The binder covers a mostly greasy surface on its target, a phage morphogenesis protein from Bacteroidota. Two target helices, one near each end of the chain, supply most of it, with short stretches of strand and loop at the edge. The binder is a 66-residue minibinder: two helices joined by a short loop. Everything here, structures and gains or losses in binding alike, is a computational model's prediction; nobody has observed it in an experiment.

Target sequence: MTPEQFQTELKKKQTELKHYVNAVFPQRAGVISVRFVNGNFRAQGWQGRTFQRWKKNARKGTVLVKTGRGRRGTSFTTGVAQTRVYNDVLYMAVHNRGFSGTVKVKQHQRRIMGKEKQGTGRFSVKTRKERMKTVSVVKGISTVKEHTRKMNIPKRKFMPESMQDSPVLANALQREITRSLNKIFQ

Starting binder: DKEREKKLQKLYKEAWEDFKKEAKLALKNFKDSDYEKVQELVKKAEGAMKEQGKEYIEESKKIFAE

Predicted complex (target, then binder):
Amino acid sequence: MTPEQFQTELKKKQTELKHYVNAVFPQRAGVISVRFVNGNFRAQGWQGRTFQRWKKNARKGTVLVKTGRGRRGTSFTTGVAQTRVYNDVLYMAVHNRGFSGTVKVKQHQRRIMGKEKQGTGRFSVKTRKERMKTVSVVKGISTVKEHTRKMNIPKRKFMPESMQDSPVLANALQREITRSLNKIFQ
Amino acid sequence: DKEREKKLQKLYKEAWEDFKKEAKLALKNFKDSDYEKVQELVKKAEGAMKEQGKEYIEESKKIFAE
């Protein structure tokens, strides 16, 4: 290869690298990151430096994936040299960090329920009395004043806060970088 | 000359490994979604290829003239 051919090839590789960093890697990093998050749901825990199993709930089945809505809410967008991984299901954020504290319950109304016997219009042949059924009825309305209550949501981390938040994620991203750079500089 | 061609191939392979190393370091240090910091890392990697590339081009001209 002549020096002039080398100079042309260098400019070509510079263009390829710039495109990789600005467009290709952000897309692939998003895909890898979503796969990592889905891996946490499948494993039912955080794949960090060590595996951190999520606290099980009283209901049988996979935690946070029973309906699949929370898991399917994980996606990504890209910009120039940027990847944003997010979950658009609002309640999932509280599971990622956990919560222990008190919350304000605003004043509201509730129905006071009672039971009533109503005639069915049907008569027993044996007793010659109208058959009765029990129904629930609203007997009144009460005001529940503003108060506080304790809330405890165990931490079930699934979403990384950075690319280095887990060695599992970091290593997957590093493998993609190494593979792609080997292709550009071959 | 076959000897000259071997010297050039060795030089170009060394250049590719250096540029790959710098790009890998820049991407490994990509920690933030801060646009300005990300653009700074991209610019640094591109700049390293330009500056080191000038040196490799000059050395290749010396070898080719032999």

In the starting model, binder helix 1 lays Trp16, Phe19, Ala23, Leu27 and Phe30 along the target's nonpolar side chains. Helix 2 adds smaller contacts, ending near the target's first residues. This starting design is the first incumbent.

## Mutant 1: Tyr12His/Tyr56Thr/Lys61Leu

Problem: On helix 1, Tyr12 hydrogen-bonds to the backbone of target Met1 and packs against Met1 and Phe6. On helix 2, Tyr56 touches Phe6 and Lys61 touches Pro3. Can all three be replaced?

Solution: The mutant comes out far behind in the prediction, and the incumbent stays. The model cannot place it reliably, so there are no new contacts to read. Losing two tyrosines beside Phe6 may contribute, but the three replacements cannot be separated.

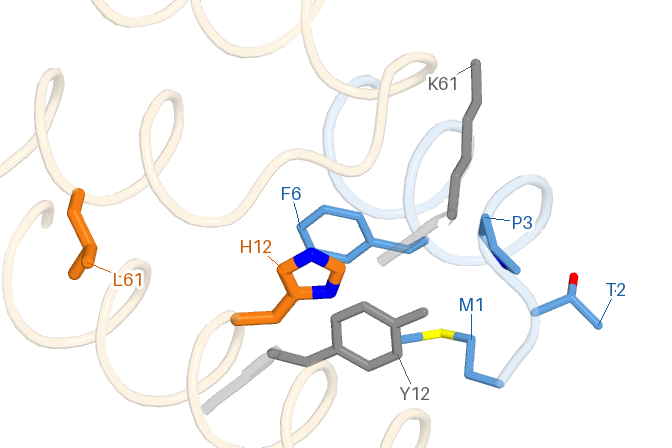
Tyr12His and Lys61Leu near target Met1, Thr2, Pro3 and Phe6, laid onto the earlier pose, with old side chains gray, new ones orange and target residues blue. Here and below, any dashes link polar atoms that lie close in one sampled model; the description keeps to bonds found in a majority of the models.

## Mutant 2: Ala23Ile/Phe30Ala/Ser33Gly

Problem: Ala23, mid-helix 1, packs on target Leu17 and Leu181. Phe30, near that helix's end, covers Phe25 and Met163, while Ser33 in the loop only grazes Gln82. What if bulk is added at 23 and removed at 30?

Solution: In the prediction the two designs are level, so the incumbent is kept. Ile23 adds Phe185 to its contacts, while Ala30 keeps only a faint touch on Met163. Perhaps the nonpolar surface gained at one position offsets that lost at the other.

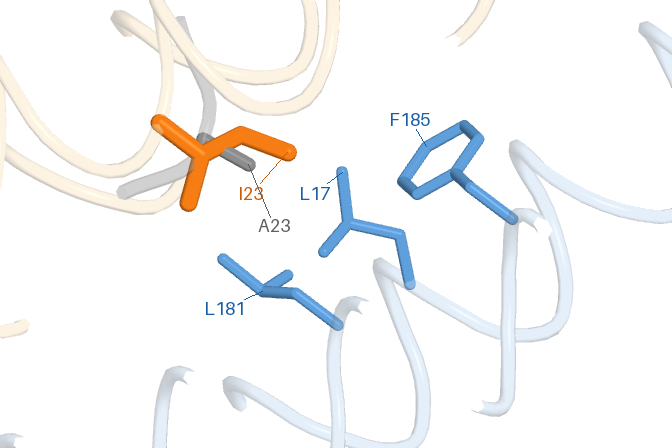
Ala23Ile beside target Leu17, Leu181 and Phe185.

## Mutant 3: Val38Leu

Problem: Val38, early in helix 2, rests on target Ala81. Does a slightly longer nonpolar side chain do more there?

Solution: There is no real difference in the prediction, and the incumbent carries on. Leu38 keeps Ala81 and reaches Val21 as well. The chemistry is barely altered, which may be why the result is too.

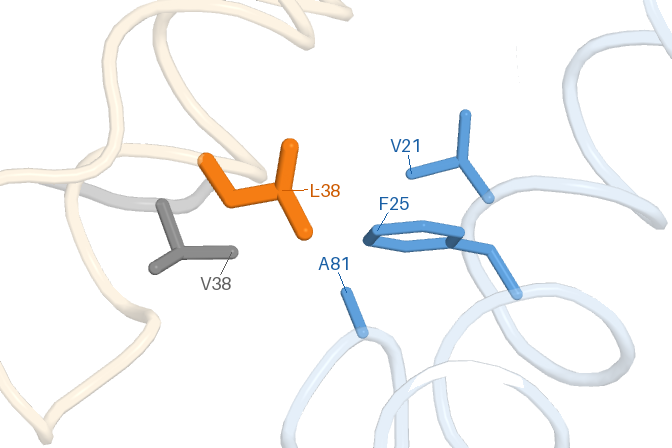
Val38Leu near target Val21, Phe25 and Ala81.

## Mutant 4: Ala23Gln/Phe30Arg/Gly53Leu

Problem: Ala23 again faces Leu17 and Leu181, and Phe30 faces Phe25 and Met163. Gly53, on helix 2, just brushes Leu10. Will this surface take polar and charged side chains?

Solution: Far behind, says the prediction, and the incumbent is unchanged. No dependable pose emerges. Placing glutamine and arginine against nonpolar neighbors is a plausible cost, though Gly53Leu could also be involved.

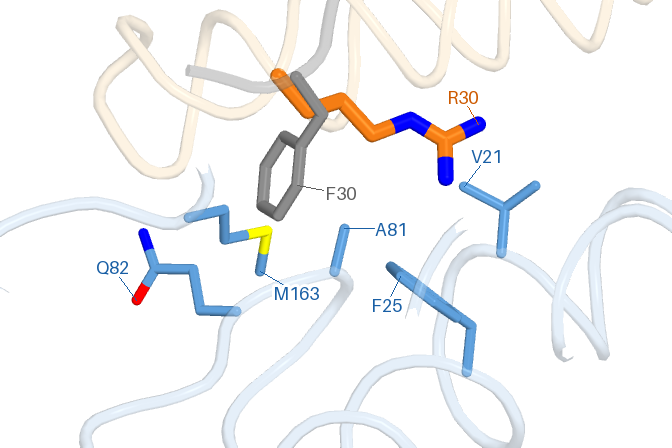
Phe30Arg laid onto the earlier pose, near target Val21, Phe25, Ala81, Gln82 and Met163.

## Mutant 5: Trp16Tyr/Lys20Leu/Lys50Tyr

Problem: Trp16 spans target Phe6, Glu9, Leu10, Lys13 and Phe185. One turn along helix 1, Lys20 packs on Leu181, Asn182 and Phe185 and hydrogen-bonds to Asn182. Lys50, on helix 2, hardly meets Gln14. Can they be swapped together?

Solution: This mutant falls far behind in the prediction, leaving the incumbent in place. Its pose is too uncertain to interpret. Leucine cannot replace lysine's hydrogen bond, and tyrosine is smaller than tryptophan; either could matter.

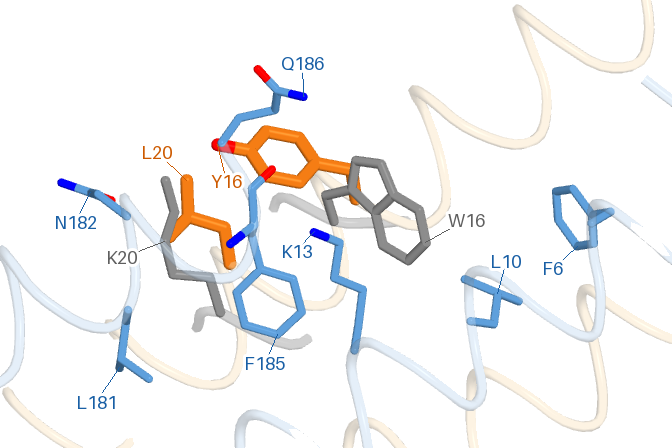
Trp16Tyr and Lys20Leu near target Phe6, Leu10, Lys13, Leu181, Asn182, Phe185 and Gln186.

## Mutant 6: Leu27Lys/Phe30Tyr/Phe64Tyr

Problem: Leu27, on helix 1, sits among target Tyr20, Val21, Phe25 and Ile177. Phe30 packs on Phe25 and Met163, and Phe64, near the end of helix 2, on Thr2 and Pro3. How much polarity can these positions carry?

Solution: The prediction puts the mutant far behind, so the incumbent remains. Again the model commits to no pose. A charged lysine among nonpolar side chains is the likeliest difficulty, but the two tyrosines came with it.

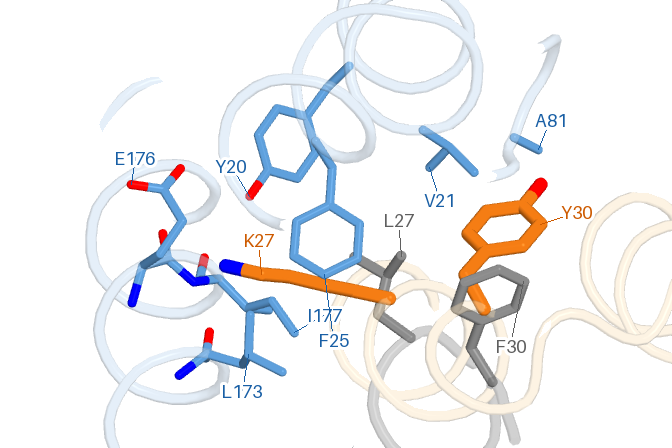
Leu27Lys and Phe30Tyr laid onto the earlier pose, near target Tyr20, Val21, Phe25, Ala81, Leu173, Glu176 and Ile177.

## Mutant 7: Ala15Ile/Lys24Arg/Asp34Glu

Problem: Ala15 touches target Phe6 from helix 1. Farther along, Lys24 hydrogen-bonds to Thr178 and packs on Leu181. Asp34, in the loop, scarcely contacts Gln82. Are these milder replacements harmless?

Solution: They are not harmless together: the mutant comes out far behind in the prediction, and the incumbent holds. The binding pose is unresolved. Charge is conserved at 24 and 34, so extra bulk, perhaps Ile15 beside Phe6, is one possible reason.

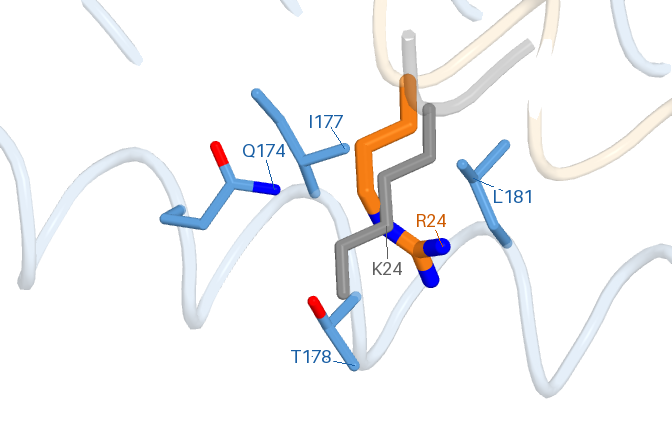
Lys24Arg near target Gln174, Ile177, Thr178 and Leu181.

## Mutant 8: Lys24Met/Val42Ser/Glu46Ile

Problem: Lys24 has its hydrogen bond to target Thr178 and its packing on Leu181. On helix 2, Val42 packs on Val21, while Glu46 barely meets Gln14 and Lys18. What happens when two charges go and one nonpolar residue turns polar?

Solution: Here the mutant comes out ahead in the prediction and becomes the incumbent. Met24 packs on Thr178 and Leu181, Ser42 still meets Val21, and Ile46 now packs on Leu17 and Lys18. Added nonpolar contact probably helps, but the gain belongs to the trio.

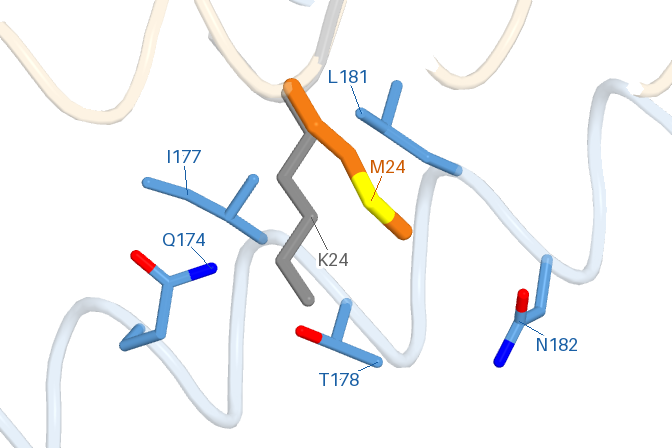
Lys24Met near target Gln174, Ile177, Thr178, Leu181 and Asn182.

## Mutant 9: Phe19Tyr/Lys20Phe/Asp32Glu

Problem: Phe19 packs on target Leu10 and Phe185. Its neighbor Lys20 holds Asn182 and packs on Leu181 and Phe185, and Asp32, at the end of helix 1, grazes Glu161, Ser162 and Met163. Can this stretch be reworked?

Solution: The mutant is far behind in the prediction; the incumbent stays. There is no trustworthy pose to compare. Loss of lysine's hydrogen bond may contribute, with the other two shares unknown.

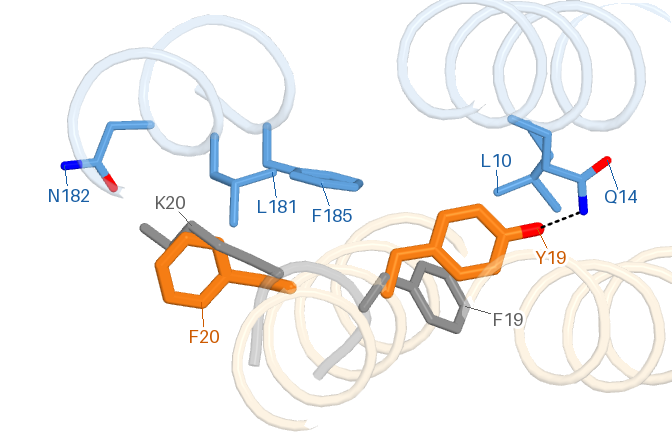
Phe19Tyr and Lys20Phe near target Leu10, Gln14, Leu181, Asn182 and Phe185.

## Mutant 10: Ser42Val

Problem: Ser42, one of the incumbent's newer residues, packs on target Val21. Does restoring valine alone change anything?

Solution: The prediction calls it even, and serine is retained. Val42 meets the same Val21, with only small shifts around Ile46 and Met49. This position seems indifferent to polarity, perhaps because its contact is so small.

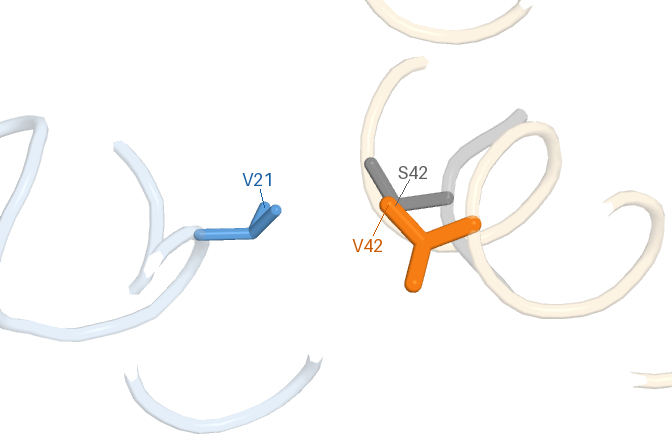
Ser42Val beside target Val21.

## Mutant 11: Tyr35Leu

Problem: Tyr35, at the start of helix 2, packs on target Ala81, Gln82, Thr83 and Met163. Is the aromatic ring needed?

Solution: Neither design leads in the prediction, so the incumbent is kept. Yet Leu35 has no steady contact with the target. The contacts do not explain why losing them costs nothing.

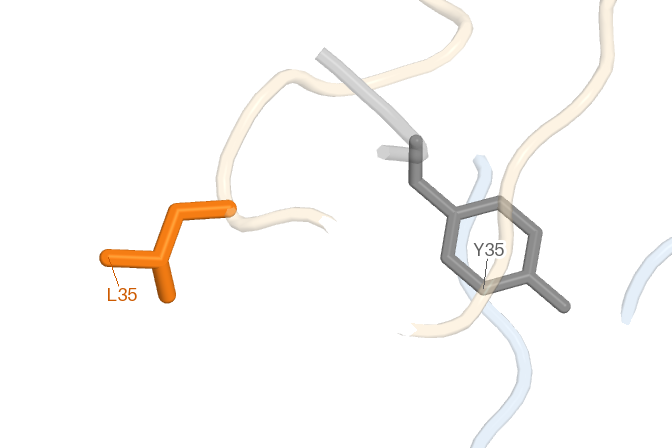
Tyr35Leu, with the old binder laid onto the new pose and no target residue close enough to be drawn.

## Mutant 12: Ser60Leu

Problem: Ser60, late in helix 2, packs on target Pro3. Would a larger nonpolar side chain grip better?

Solution: The mutant comes out behind in the prediction, and the incumbent goes on. Leu60 does touch more, adding Phe6 to Pro3, so contact alone does not explain the loss. Its extra bulk may be poorly accommodated.

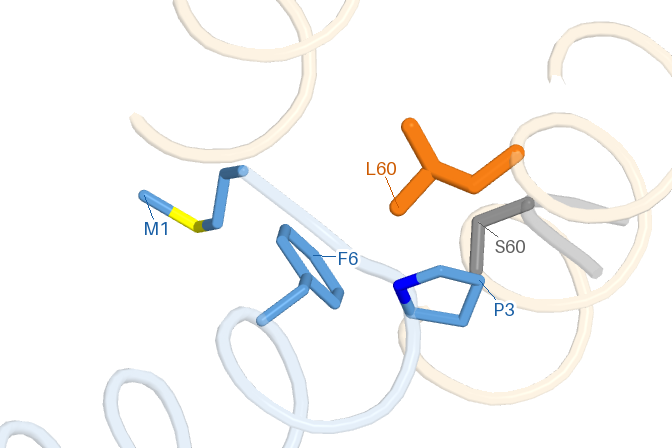
Ser60Leu near target Met1, Pro3 and Phe6.

## Mutant 13: Phe64Glu

Problem: Phe64, near the end of helix 2, packs on target Thr2 and Pro3. Can an acid take its place, with Glu4 of the target nearby?

Solution: It can, according to the prediction: the mutant comes out ahead and is the new incumbent. Glu64 still packs on Pro3, despite the like charge of Glu4. Leu27 and Phe30 gain contacts elsewhere, but nothing local clearly explains the improvement.

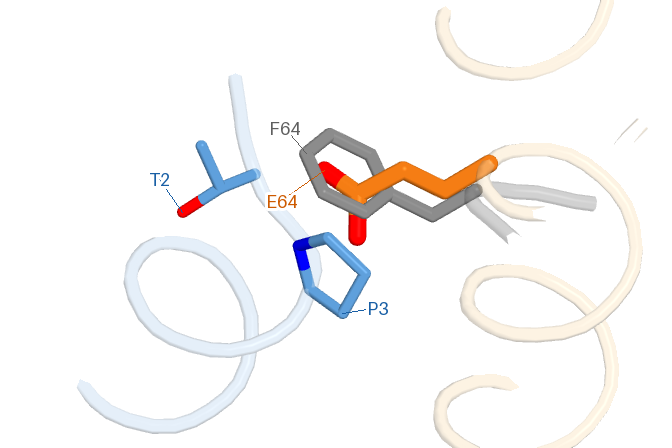
Phe64Glu near target Thr2 and Pro3.

## Mutant 14: Lys20Phe

Problem: Lys20 packs on target Leu181, Asn182 and Phe185 and hydrogen-bonds to Asn182. What does phenylalanine do here on its own?

Solution: Alone, it leaves the mutant behind in the prediction, and the incumbent stands. Phe20 packs on the same three residues but loses the hydrogen bond, which phenylalanine's side chain cannot make. That is the likely reason.

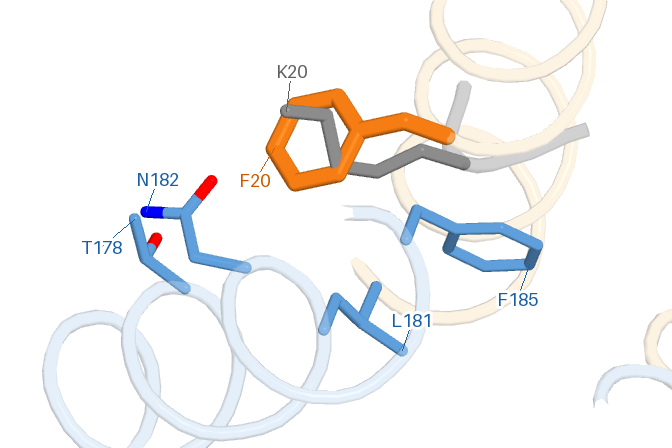
Lys20Phe near target Thr178, Leu181, Asn182 and Phe185.

## Mutant 15: Leu27Phe/Lys31Glu/Lys61Gln

Problem: Leu27 packs on target Tyr20, Val21, Phe25, Ile177 and Leu181. Lys31, near the end of helix 1, packs on Gln164, Ala170 and Leu173, and its side chain hydrogen-bonds to Gln174. Lys61 rests on Pro3. Do a larger ring and a reversed charge fit?

Solution: The prediction places this mutant far behind, and the incumbent is retained. Phe27 keeps only Val21 and Ile177, Glu31 keeps only a backbone hydrogen bond to Gln164, and Gln61 still meets Pro3. Phenylalanine's different shape may suit position 27 less well, but Lys31Glu also loses contacts.

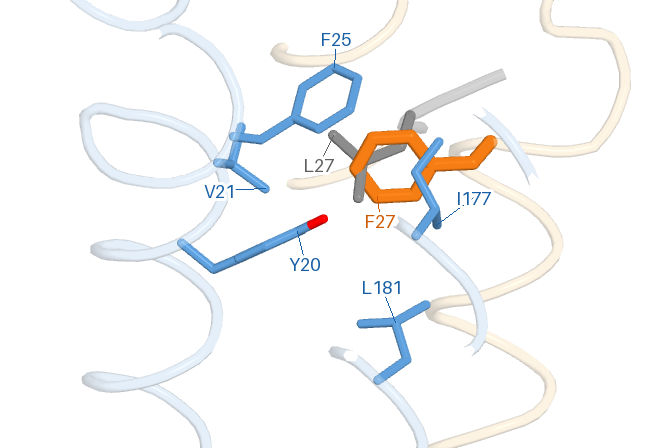
Leu27Phe near target Tyr20, Val21, Phe25, Ile177 and Leu181.

## Mutant 16: Tyr35Met

Problem: In the current incumbent, Tyr35 packs on target Gln82 and hydrogen-bonds to the backbone of Thr83. Can flexible, nonpolar methionine stand in?

Solution: Methionine comes out behind in the prediction, so tyrosine stays. Met35 still packs on Gln82 but cannot make the hydrogen bond. That loss may matter, though Leu35 also lacked it and drew level against the earlier incumbent, so the cause remains open.

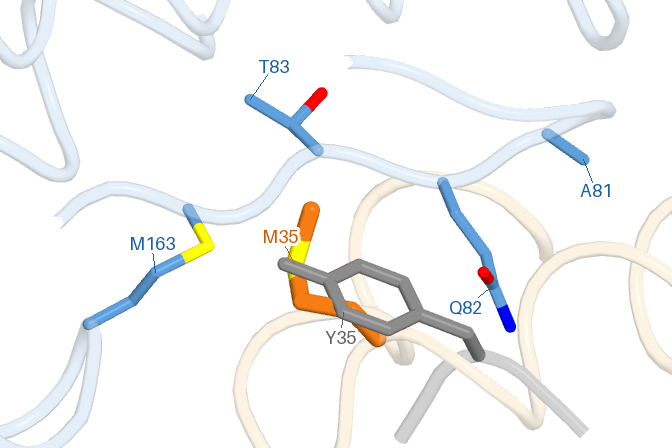
Tyr35Met near target Ala81, Gln82, Thr83 and Met163.

## Mutant 17: Tyr12Arg/Phe19Val/Glu64Lys

Problem: Tyr12 hydrogen-bonds to the backbone of target Met1 and packs on Met1 and Phe6. Phe19 covers Leu10 and Phe185, and Glu64 packs on Pro3 near Glu4. Does a lysine close to that acid make up for changes on helix 1?

Solution: The mutant lands far behind in the prediction, and the incumbent is unchanged. Arg12 still packs on Met1 and Phe6 but loses the hydrogen bond, Val19 keeps only Leu10, and Lys64 hardly meets Pro3. Valine's smaller size fits the lost contact with Phe185, but the blame cannot be divided.

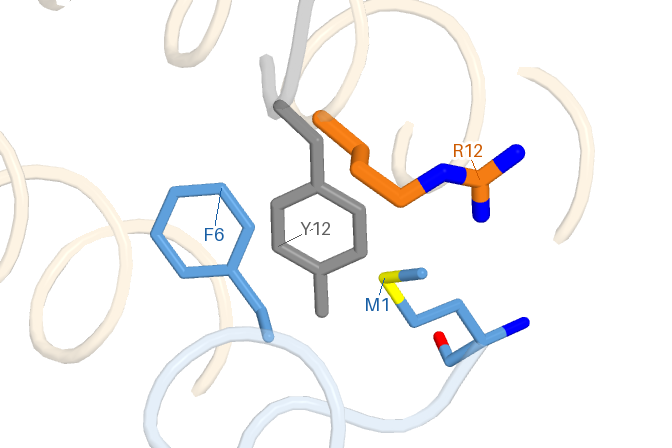
Tyr12Arg near target Met1 and Phe6, with the old binder laid onto the new pose.

## The overall best

The best design is the Phe64Glu mutant, which also carries Lys24Met, Val42Ser and Glu46Ile. It comes out far ahead of the starting design in the prediction.

Final binder: DKEREKKLQKLYKEAWEDFKKEAMLALKNFKDSDYEKVQELSKKAIGAMKEQGKEYIEESKKIEAE

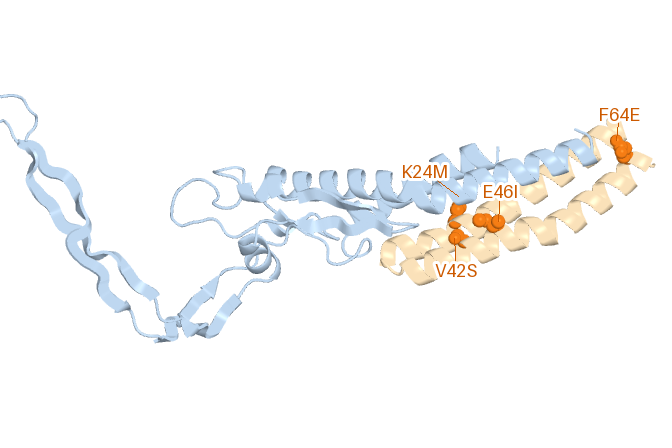
The whole final complex, with the target pale blue, the binder pale orange and the side chains that differ from the start shown as orange spheres.

## What this target wants from a binder

The predictions favor a nonpolar stripe on helix 1: Trp16, Phe19 and Leu27 against the target's two main helices. Every mutant that changes one of them falls far behind, though always with other replacements. Position 23 appears to accept alanine or isoleucine. Position 30 may tolerate alanine, while the mutants with tyrosine or arginine there fail in company.

Polar groups earn their place at particular spots. Lys20, beside Asn182, has the clearest support, since phenylalanine alone does worse. Tyr12 near Met1 and Lys31 near Gln174 look worth keeping, on less certain evidence. Tyr35 is ambiguous: leucine draws level, methionine trails.

On helix 2, nonpolar residues at 24's neighbor across the interface, position 46, and at 24 itself on helix 1 belong to a winning trio. Positions 38 and 42 are forgiving. Toward the end, small Ser60 is favored over leucine, and Glu64 over phenylalanine.

What to avoid, then, is charge in the greasy center, the loss of Lys20's hydrogen bond, and the assumption that more contact always means better predicted binding.